# Redesigning a nanobody against a LuxR-related regulator

The target was a LuxR C-terminal-related transcriptional regulator from Gammaproteobacteria, possibly just one domain of it.

Target sequence: ELVSAITQVMAGKRVIDSELLLNSLGEQDPLSDKERQALRLAADGQSTSEIASALFIAEGTARNYLSEAINKLSAANRIDAARIARQKGWL

Starting nanobody, numbered sequentially along the chain: EVQLVESGGGLVQAGGSLRLFCAASGFTISDDIMAWLRQAPGKRREWVALIATEDNIRYADSVKDRFTISRDNAKNTVSLQMNSLKPEDTAIYFCARISYDYTVLWGQGTQVTVSS

Modelled complex:
């Protein structure tokens, strides 16, 4: 009875939290195509120089795309930016 | 590999019906919260239905009484029956899974177009 009541409350909280999460996923994708490509490669573990090589751009340009992606997502670093973007369905 | 694949989208006349399917592979959907979202061009993406259990189903007000979400654990699929379709329902429809840690897995989306 007490355990059952607690279980029902926890299940209800998860549904409510999931609904709130789904509401938050309506944001427009702020990433440019190049920023997205760079972030995807960073999420795969590639260094800035490897990303530059893969995209046929200068290393400084690749760094700028990553920095702009991080800034647009208010992320702490490129790994955090990738996590946020994947969660939002932008990668 | 873990993925969701939507199907069943297409062109339909206003007032018509369409059934979308979401097939899961690489995992079993029985304990996850499954959801449908949609996004019209230039608009924010919005959720339309979610299912946790047969007794825990939620709908957005805009689709209540017209759309029905269901889960088939034997086929490892989730479906969305859409009735009384309106031009405003035109969108790309996405299937999503929310795991217990609130990680979201996305499908690629399927286009639904409702013509007048």
């Amino acid at each position: 009875e007490l355990v059952s009541a607690i279980t029902q409350v926890m299940a209800g909280k998860r549904v409510i939290d999931s609904e709130l999460l789904l509401n938050s996923l309506g944001e427009q994708d702020p990433l440019s195509d190049k920023e997205r490509q760079a972030l995807r490669l960073a999420a795969d573990g590639q260094s800035t120089s490897e990303i530059a090589s893969a995209l046929f751009i200068a290393e400084g340009t690749a760094r700028n795309y990553l920095s702009e992606a991080i800034n647009k997502l208010s992320a702490a670093n490129r790994i955090d930016a990738a996590r946020i973007a994947r969660q939002k369905g932008w990668l | 590999e873990v993925q969701l694949v939507e199907s069943g989208g297409g062109l339909v006349q206003a007032g018509g019906s369409l059934r979308l399917f979401c097939a899961a592979s690489g995992f079993t959907i029985s304990d996850d919260i499954m959801a449908w979202l949609r996004q019209a061009p230039g608009k924010r993406r919005e959720w339309v239905a979610l299912i946790a259990t047969e007794d825990n189903i939620r709908y957005a007000d805009s689709v209540k009484d017209r759309f029905t979400i269901s889960r088939d654990n034997a086929k490892n699929t989730v479906s969305l029956q859409m009735n009384s379709l309106k031009p405003e329902d035109t969108a790309i429809y996405f299937c999503a899974r929310i795991s217990y840690d609130y990680t979201v897995l996305w499908g690629q989306g399927t286009q639904v177009t409702v013509s007048s």

No experiments stand behind these structures or binding outcomes; all are computed predictions.

## T53N and V104I

The first variant combined T53N in CDR2 with V104I in CDR3. T53 had no stable contact, while V104 lay against the target's L21 and Q87 and made a backbone hydrogen bond to Q87.

Once both changes were introduced, the nanobody became a tighter predicted binder, and this variant became the template.

N53 grazed the target's Q8 and A11, and I104 kept L21 but let go of Q87. The framework gained polar contacts: binder Q39 and G42 hydrogen-bonded to target R40 and R36, and binder K43 formed a salt bridge with target D33. These may have outweighed a few contacts lost elsewhere, though neither change could be credited alone.

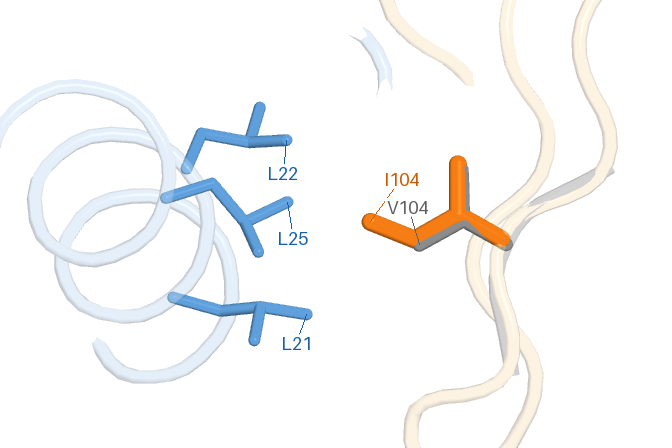
V104I near the target's L21, L22 and L25, with the old binder overlaid on the new pose (old side chain gray, new orange, target residues blue). Only one of the repeated predictions is pictured each time, with dashes for its possible hydrogen bonds; the text goes by what most predictions agree on, which may be fewer bonds.

## L50K and I51V

Next came L50K and I51V, both in CDR2. L50 had rested on the target's S18 and E19, while I51 only brushed its V15.

Assessed together, the changes left the binder far behind the template in predicted binding.

No reliable binding pose emerged. Lysine might seem a good partner for the target's E19, but burying its charge at a packing position could be costly. That made L50K the likelier cause, since I51V merely trimmed a marginal side chain.

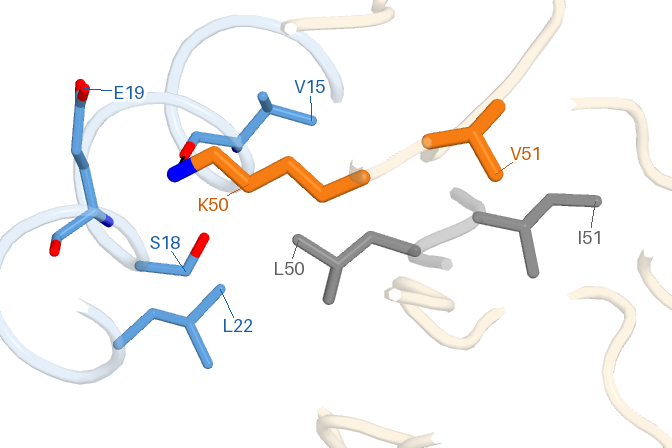
L50K and I51V with the target's V15, S18, E19 and L22.

## L50I, D55G, N56L and Y100P

This variant carried L50I, D55G and N56L in CDR2, plus Y100P in CDR3. L50 had touched the target's S18 and E19, D55 had skimmed its Q8, and Y100 had leaned on its R14. N56 had hydrogen-bonded to the target's Q8 and G12 backbone while packing against A11 and G12.

The changes severely compromised predicted affinity, and the template stayed.

On the target, I50 met E19 and L22, L56 met A11 and V15, and P100 hardly reached R14. G55 had no lasting contact. Position 56 lost its hydrogen bonds, and the framework bonds gained in the first variant vanished. Any of these losses could have contributed.

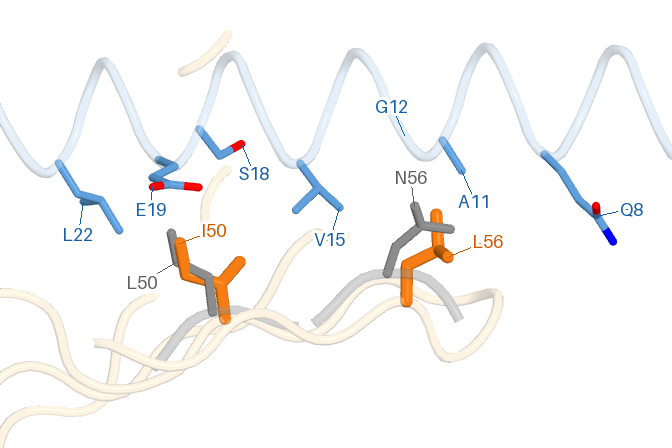
N56L and L50I with target residues including Q8, A11, V15, E19 and L22.

## N56G

N56G alone removed the CDR2 side chain that sat against the target's A11 and G12, at the position bonded to its Q8 and G12.

With glycine present, the binder's predicted hold loosened sharply, so N56 was kept.

The complex could not be modelled with confidence. Glycine offers no side chain for packing or hydrogen bonding and makes a loop more flexible, so N56 had probably helped anchor CDR2.

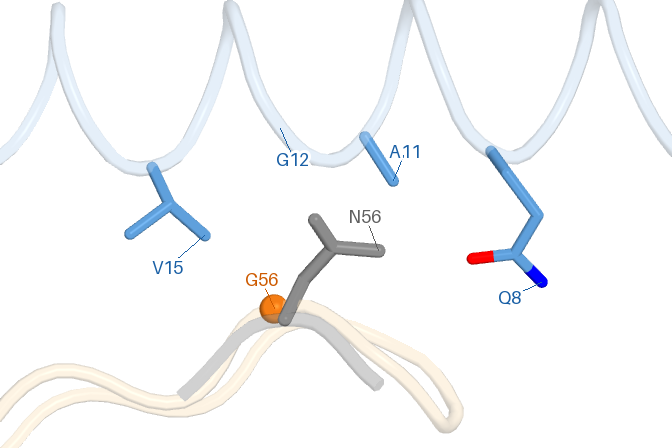
N56G overlaid on the template's pose, beside the target's Q8, A11, G12 and V15.

## R58W

In CDR2, R58 had lain across the target's V15 and formed a salt bridge with its E19. R58W put a bulky aromatic ring there.

Here is what that did: it lowered predicted affinity steeply, and the change was dropped.

There was no dependable pose. Arginine can cover a hydrophobic residue with its stem while pairing its tip with a carboxylate. Tryptophan cannot supply that charge and may also have fitted poorly.

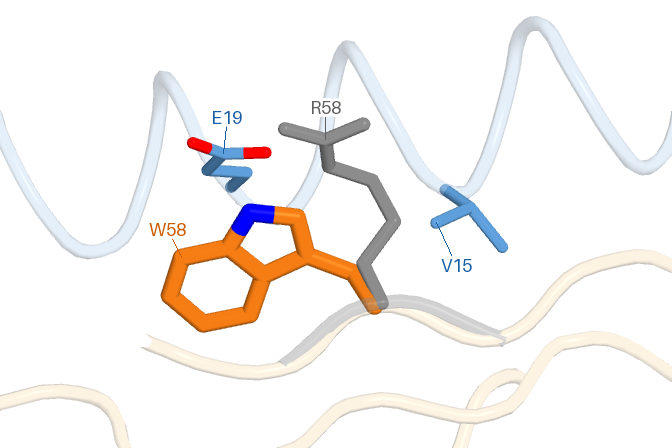
R58W overlaid on the template's pose, beside the target's V15 and E19.

## I33D and L50Y

I33D changed a CDR1 residue that packed against the target's R14 and V15. L50Y enlarged the CDR2 residue over its S18 and E19.

Once the pair was introduced, the nanobody became a much weaker predicted binder, and the template was retained.

Its placement on the target was uncertain. Aspartate might have paid a penalty beside the target's hydrophobic V15, despite the nearby R14, or tyrosine might have crowded the helix.

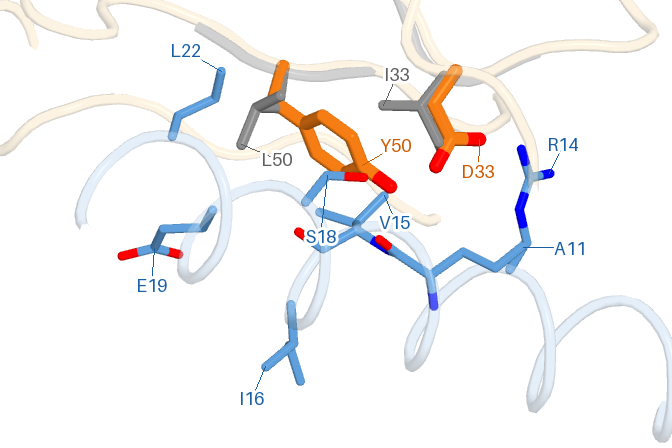
L50Y and I33D overlaid on the template's pose, near the target's R14, V15, S18, E19 and L22.

## D55E and Y102L

D55E lengthened a CDR2 residue that only grazed the target's Q8. Y102L replaced a CDR3 tyrosine that packed against the target's D17 and L21 and hydrogen-bonded to D17.

Assessed as a pair, they greatly underperformed the template in predicted binding and were discarded.

No convincing pose was found. Leucine cannot make the tyrosine's hydrogen bond and may be a poor neighbor for the target's charged D17, but D55E could also have played a part.

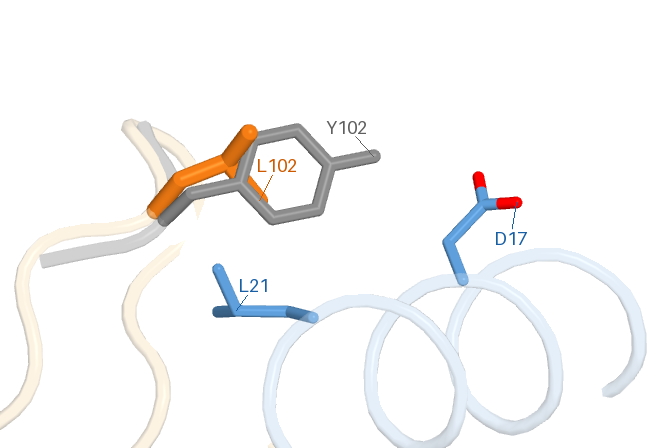
Y102L overlaid on the template's pose, beside the target's D17 and L21.

## D55S

D55S swapped the CDR2 aspartate at the edge of the target's Q8 for a small, neutral residue.

The change left predicted affinity about the same, and the template kept D55.

S55 made no persistent contact, and a salt bridge between binder R44 and target D29 disappeared at no evident cost. The aspartate apparently contributed little.

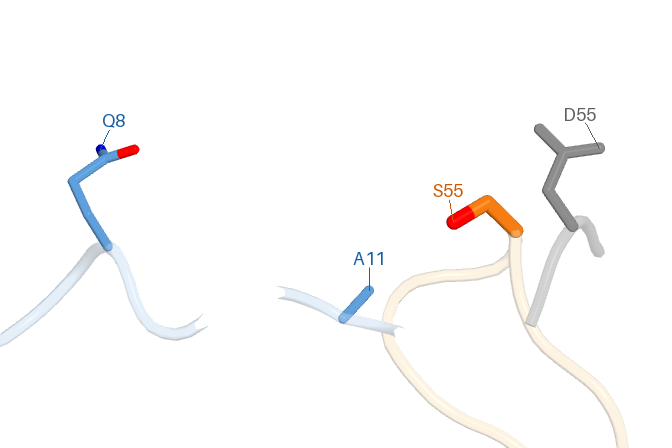
D55S near the target's Q8 and A11.

## D31Y, I33R, N53F and Y102F

D31Y and I33R in CDR1 were joined by N53F in CDR2 and Y102F in CDR3. On the target, D31 had brushed R14, I33 had covered R14 and V15, and N53 had skimmed Q8 and A11. Y102 had touched L21 and bonded to D17.

With these changes present, the predicted hold loosened drastically, and none was carried forward.

The pose was unresolved. R33 would bring a positive charge close to the target's R14, and F102 lacked the hydroxyl for bonding to its D17. Both were plausible but unproven causes.

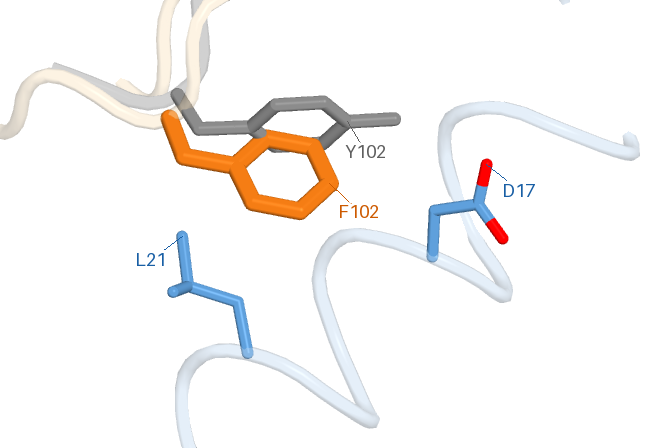
Y102F overlaid on the template's pose, next to the target's D17 and L21.

## N56L

N56L now appeared alone, putting a similarly sized hydrophobic residue at the CDR2 position that bonded to the target's Q8 and G12.

Its effect was a large fall in predicted affinity, so the template stood.

L56 still packed against the target's A11 and G12, but its position no longer made hydrogen bonds. Binder Q39 also lost its bond to target R40. Together with N56G, this suggested that filling the space was not enough: the site needed polar chemistry.

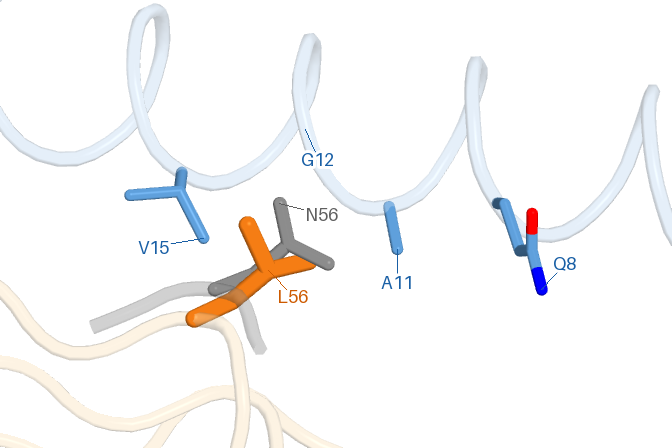
N56L with the target's Q8, A11, G12 and V15.

## D31T, I33L, R58F and Y102W

This variant had D31T and I33L in CDR1, R58F in CDR2 and Y102W in CDR3. On the target, the old residues had respectively grazed R14, covered R14 and V15, paired with E19 across V15, and contacted D17 and L21.

Once these were introduced, the nanobody became a far weaker predicted binder, and the set was dropped.

No trustworthy pose emerged. Removing the charge at binder position 58 echoed R58W, although the other changes could have added to the damage.

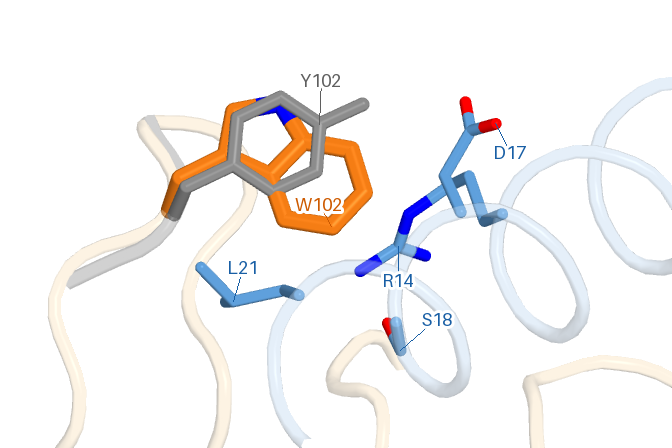
Y102W overlaid on the template's pose, near the target's R14, D17, S18 and L21.

## N56H

N56H placed an imidazole ring in CDR2, where asparagine had packed against the target's A11 and G12 and bonded to its Q8 and G12.

Assessed alone, it outperformed the template in predicted binding and became the new template.

H56 hydrogen-bonded to both the side chain and backbone of the target's Q8, and packed against Q8, A11 and G12. The bond to G12 was gone, as was the bridge from binder R44 to target D29. Histidine probably suited the site because it kept the polarity leucine lacked while adding a flat packing surface.

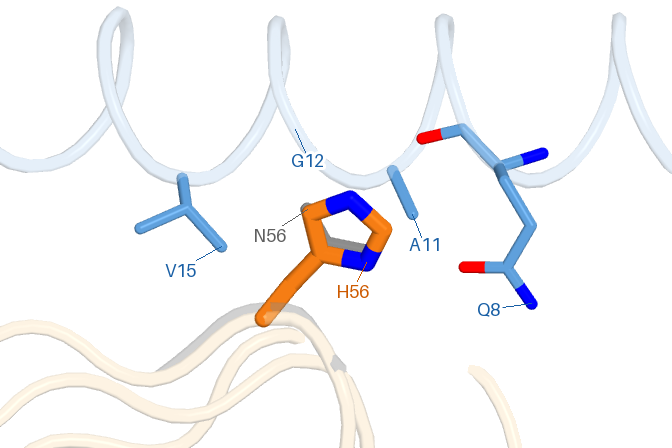
N56H with the target's Q8, A11, G12 and V15.

## A52G, R58Y, Y102F and I104F

A52G and R58Y in CDR2 came with Y102F and I104F in CDR3. On the target, A52 had lightly touched A11 and V15, and R58 had spanned V15 and paired with E19. Y102 had bonded to D17, and both Y102 and I104 had rested on L21.

These changes heavily compromised predicted affinity, leaving the N56H template in place.

The pose was again uncertain. Another aromatic at binder position 58 meant no salt bridge was possible there, and F104 may have been too bulky beside the target's L21. Their shares could not be separated.

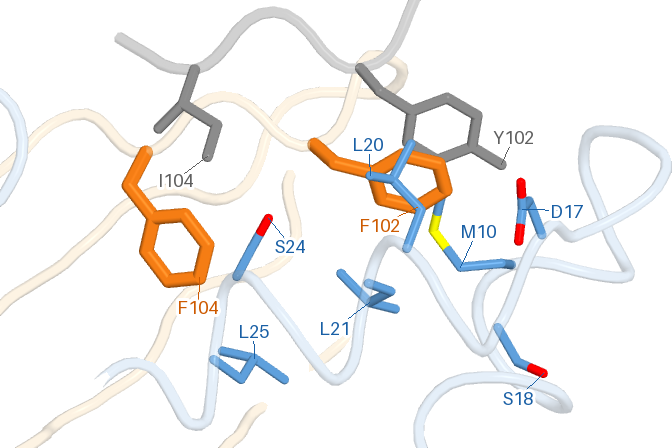
Y102F and I104F among target residues including D17, S18, L21 and L25.

## A52L, D55E, H56Y and Y100E

Here A52L, D55E and H56Y altered CDR2, and Y100E altered CDR3. On the target, A52 had skimmed A11 and V15, D55 had brushed Q8, H56 had gripped Q8 beside A11 and G12, and Y100 had lain against R14.

With all of them present, the predicted hold loosened greatly, and the template was unchanged.

Some new contacts looked attractive: E100 formed a salt bridge with the target's R14, and L52 packed against its A11 and V15. E55 found no partner. Y56 kept the bond to the target's Q8 backbone and reached V15, but lost the bond to the Q8 side chain. That may have mattered, though the contacts did not clearly explain so large a drop.

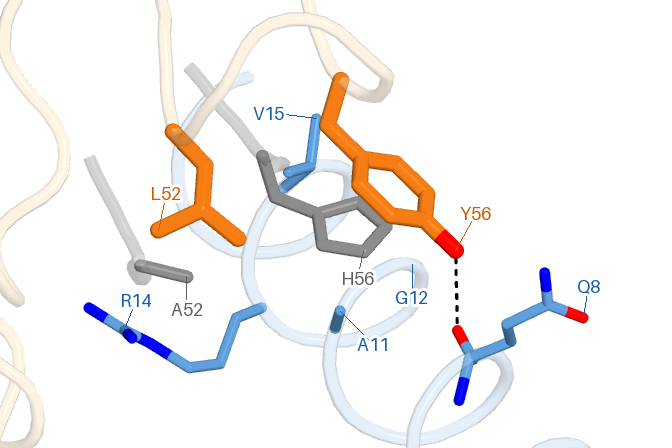
H56Y and A52L with the target's Q8, A11, G12, R14 and V15.

## D31Q, N53I, I98Y and S99Y

D31Q in CDR1 and N53I in CDR2 accompanied I98Y and S99Y in CDR3. The backbones of D31, I98 and S99 had all hydrogen-bonded to the target's R14. I98 had also packed against its S18 and L22, while N53 had grazed its Q8 and A11.

Here is what the combination did: it cut predicted affinity sharply, and was not kept.

No pose could be assigned confidently. Backbone bonds depend on loop shape, and adjacent tyrosines may have pushed CDR3 out of position around the target's R14.

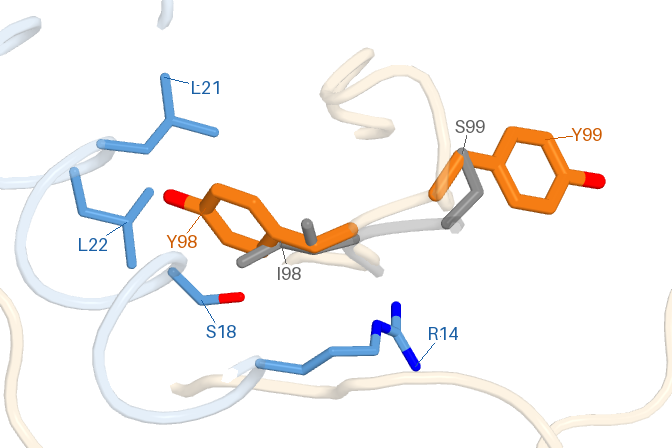
I98Y and S99Y overlaid on the template's pose, near the target's R14, S18, L21 and L22.

## I33V, A35G, I51V and Y102D

I33V and A35G in CDR1 were combined with I51V in CDR2 and Y102D in CDR3. On the target, I33 had covered R14 and V15, A35 had just reached L22, and Y102 had bonded to D17 and touched L21. I51 had no stable contact.

Once these smaller residues were introduced, the nanobody became a tighter predicted binder and replaced the template.

On the target, V33 packed against R14 and S18, V51 brushed V15, and D102 touched L21. G35 made no steady contact, and binder L50 took over from I98 against target L22. Trimming may have let the surfaces settle together, but no change was isolated.

The bond to the target's D17 was evidently dispensable here, so its loss alone was a doubtful explanation for earlier setbacks at position 102. The presence of I51V likewise pointed back to L50K as the trouble in that earlier pair.

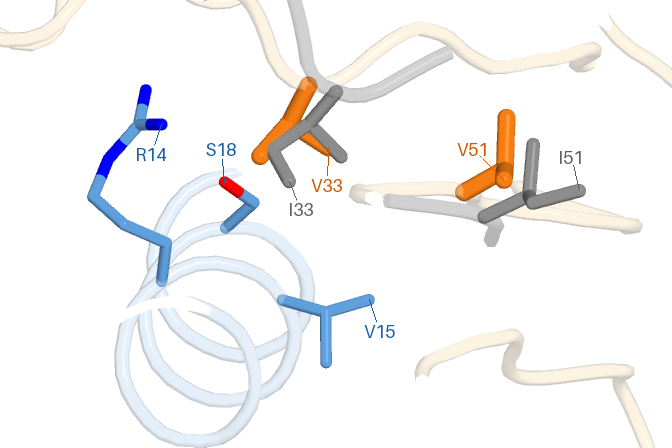
I33V and I51V with the target's R14, V15 and S18.

## The resulting design

That last variant was the best overall, with far better predicted binding than the start and a confidently modelled interface. It carried I33V, A35G, I51V, T53N, N56H, Y102D and V104I.

Final sequence: EVQLVESGGGLVQAGGSLRLFCAASGFTISDDVMGWLRQAPGKRREWVALVANEDHIRYADSVKDRFTISRDNAKNTVSLQMNSLKPEDTAIYFCARISYDDTILWGQGTQVTVSS

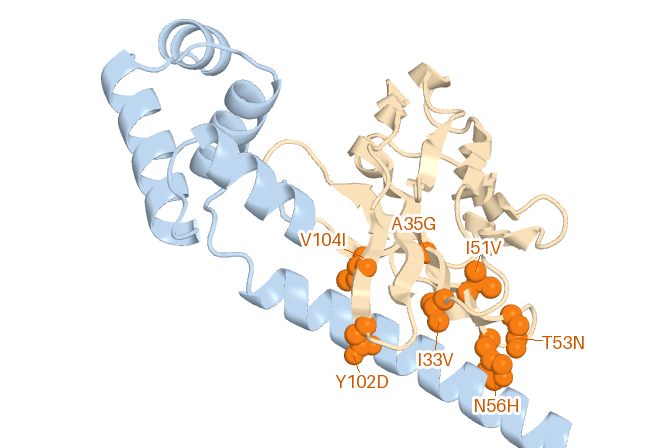
The final complex, with the target pale blue, the binder pale orange and side chains that differ from the start as orange spheres.

## What this target wants

The clearest preferences were in CDR2. At binder position 56, the predictions favored a polar side chain that could bond to the target's Q8 while packing against A11 and G12. Histidine beat asparagine, while glycine and leucine did far worse. At 58 they favored arginine, spanning the target's V15 and pairing with E19; every variant with an aromatic there fared badly. Position 55 tolerated serine.

Along the target's R14 to L22 stretch, the favored designs used modest aliphatic side chains: binder V33, L50, I98 and I104. The backbone of binder residues 98 and 99 held the target's R14, with Y100 alongside. Charge or extra bulk at 33, 50 or 98 looked best avoided, though that evidence came from combined changes. Position 102 accepted aspartate and did not need an aromatic ring.

Finally, the predictions favored designs with a broad framework contact. Binder L37 and W47 met the target's L22, E19 and N23, binder Q39 through R45 reached its D29 to R40 region and C-terminal tail, and binder W106 met its Q87 to G89. These positions were never varied, so the modelled contacts are the only grounds for preserving them.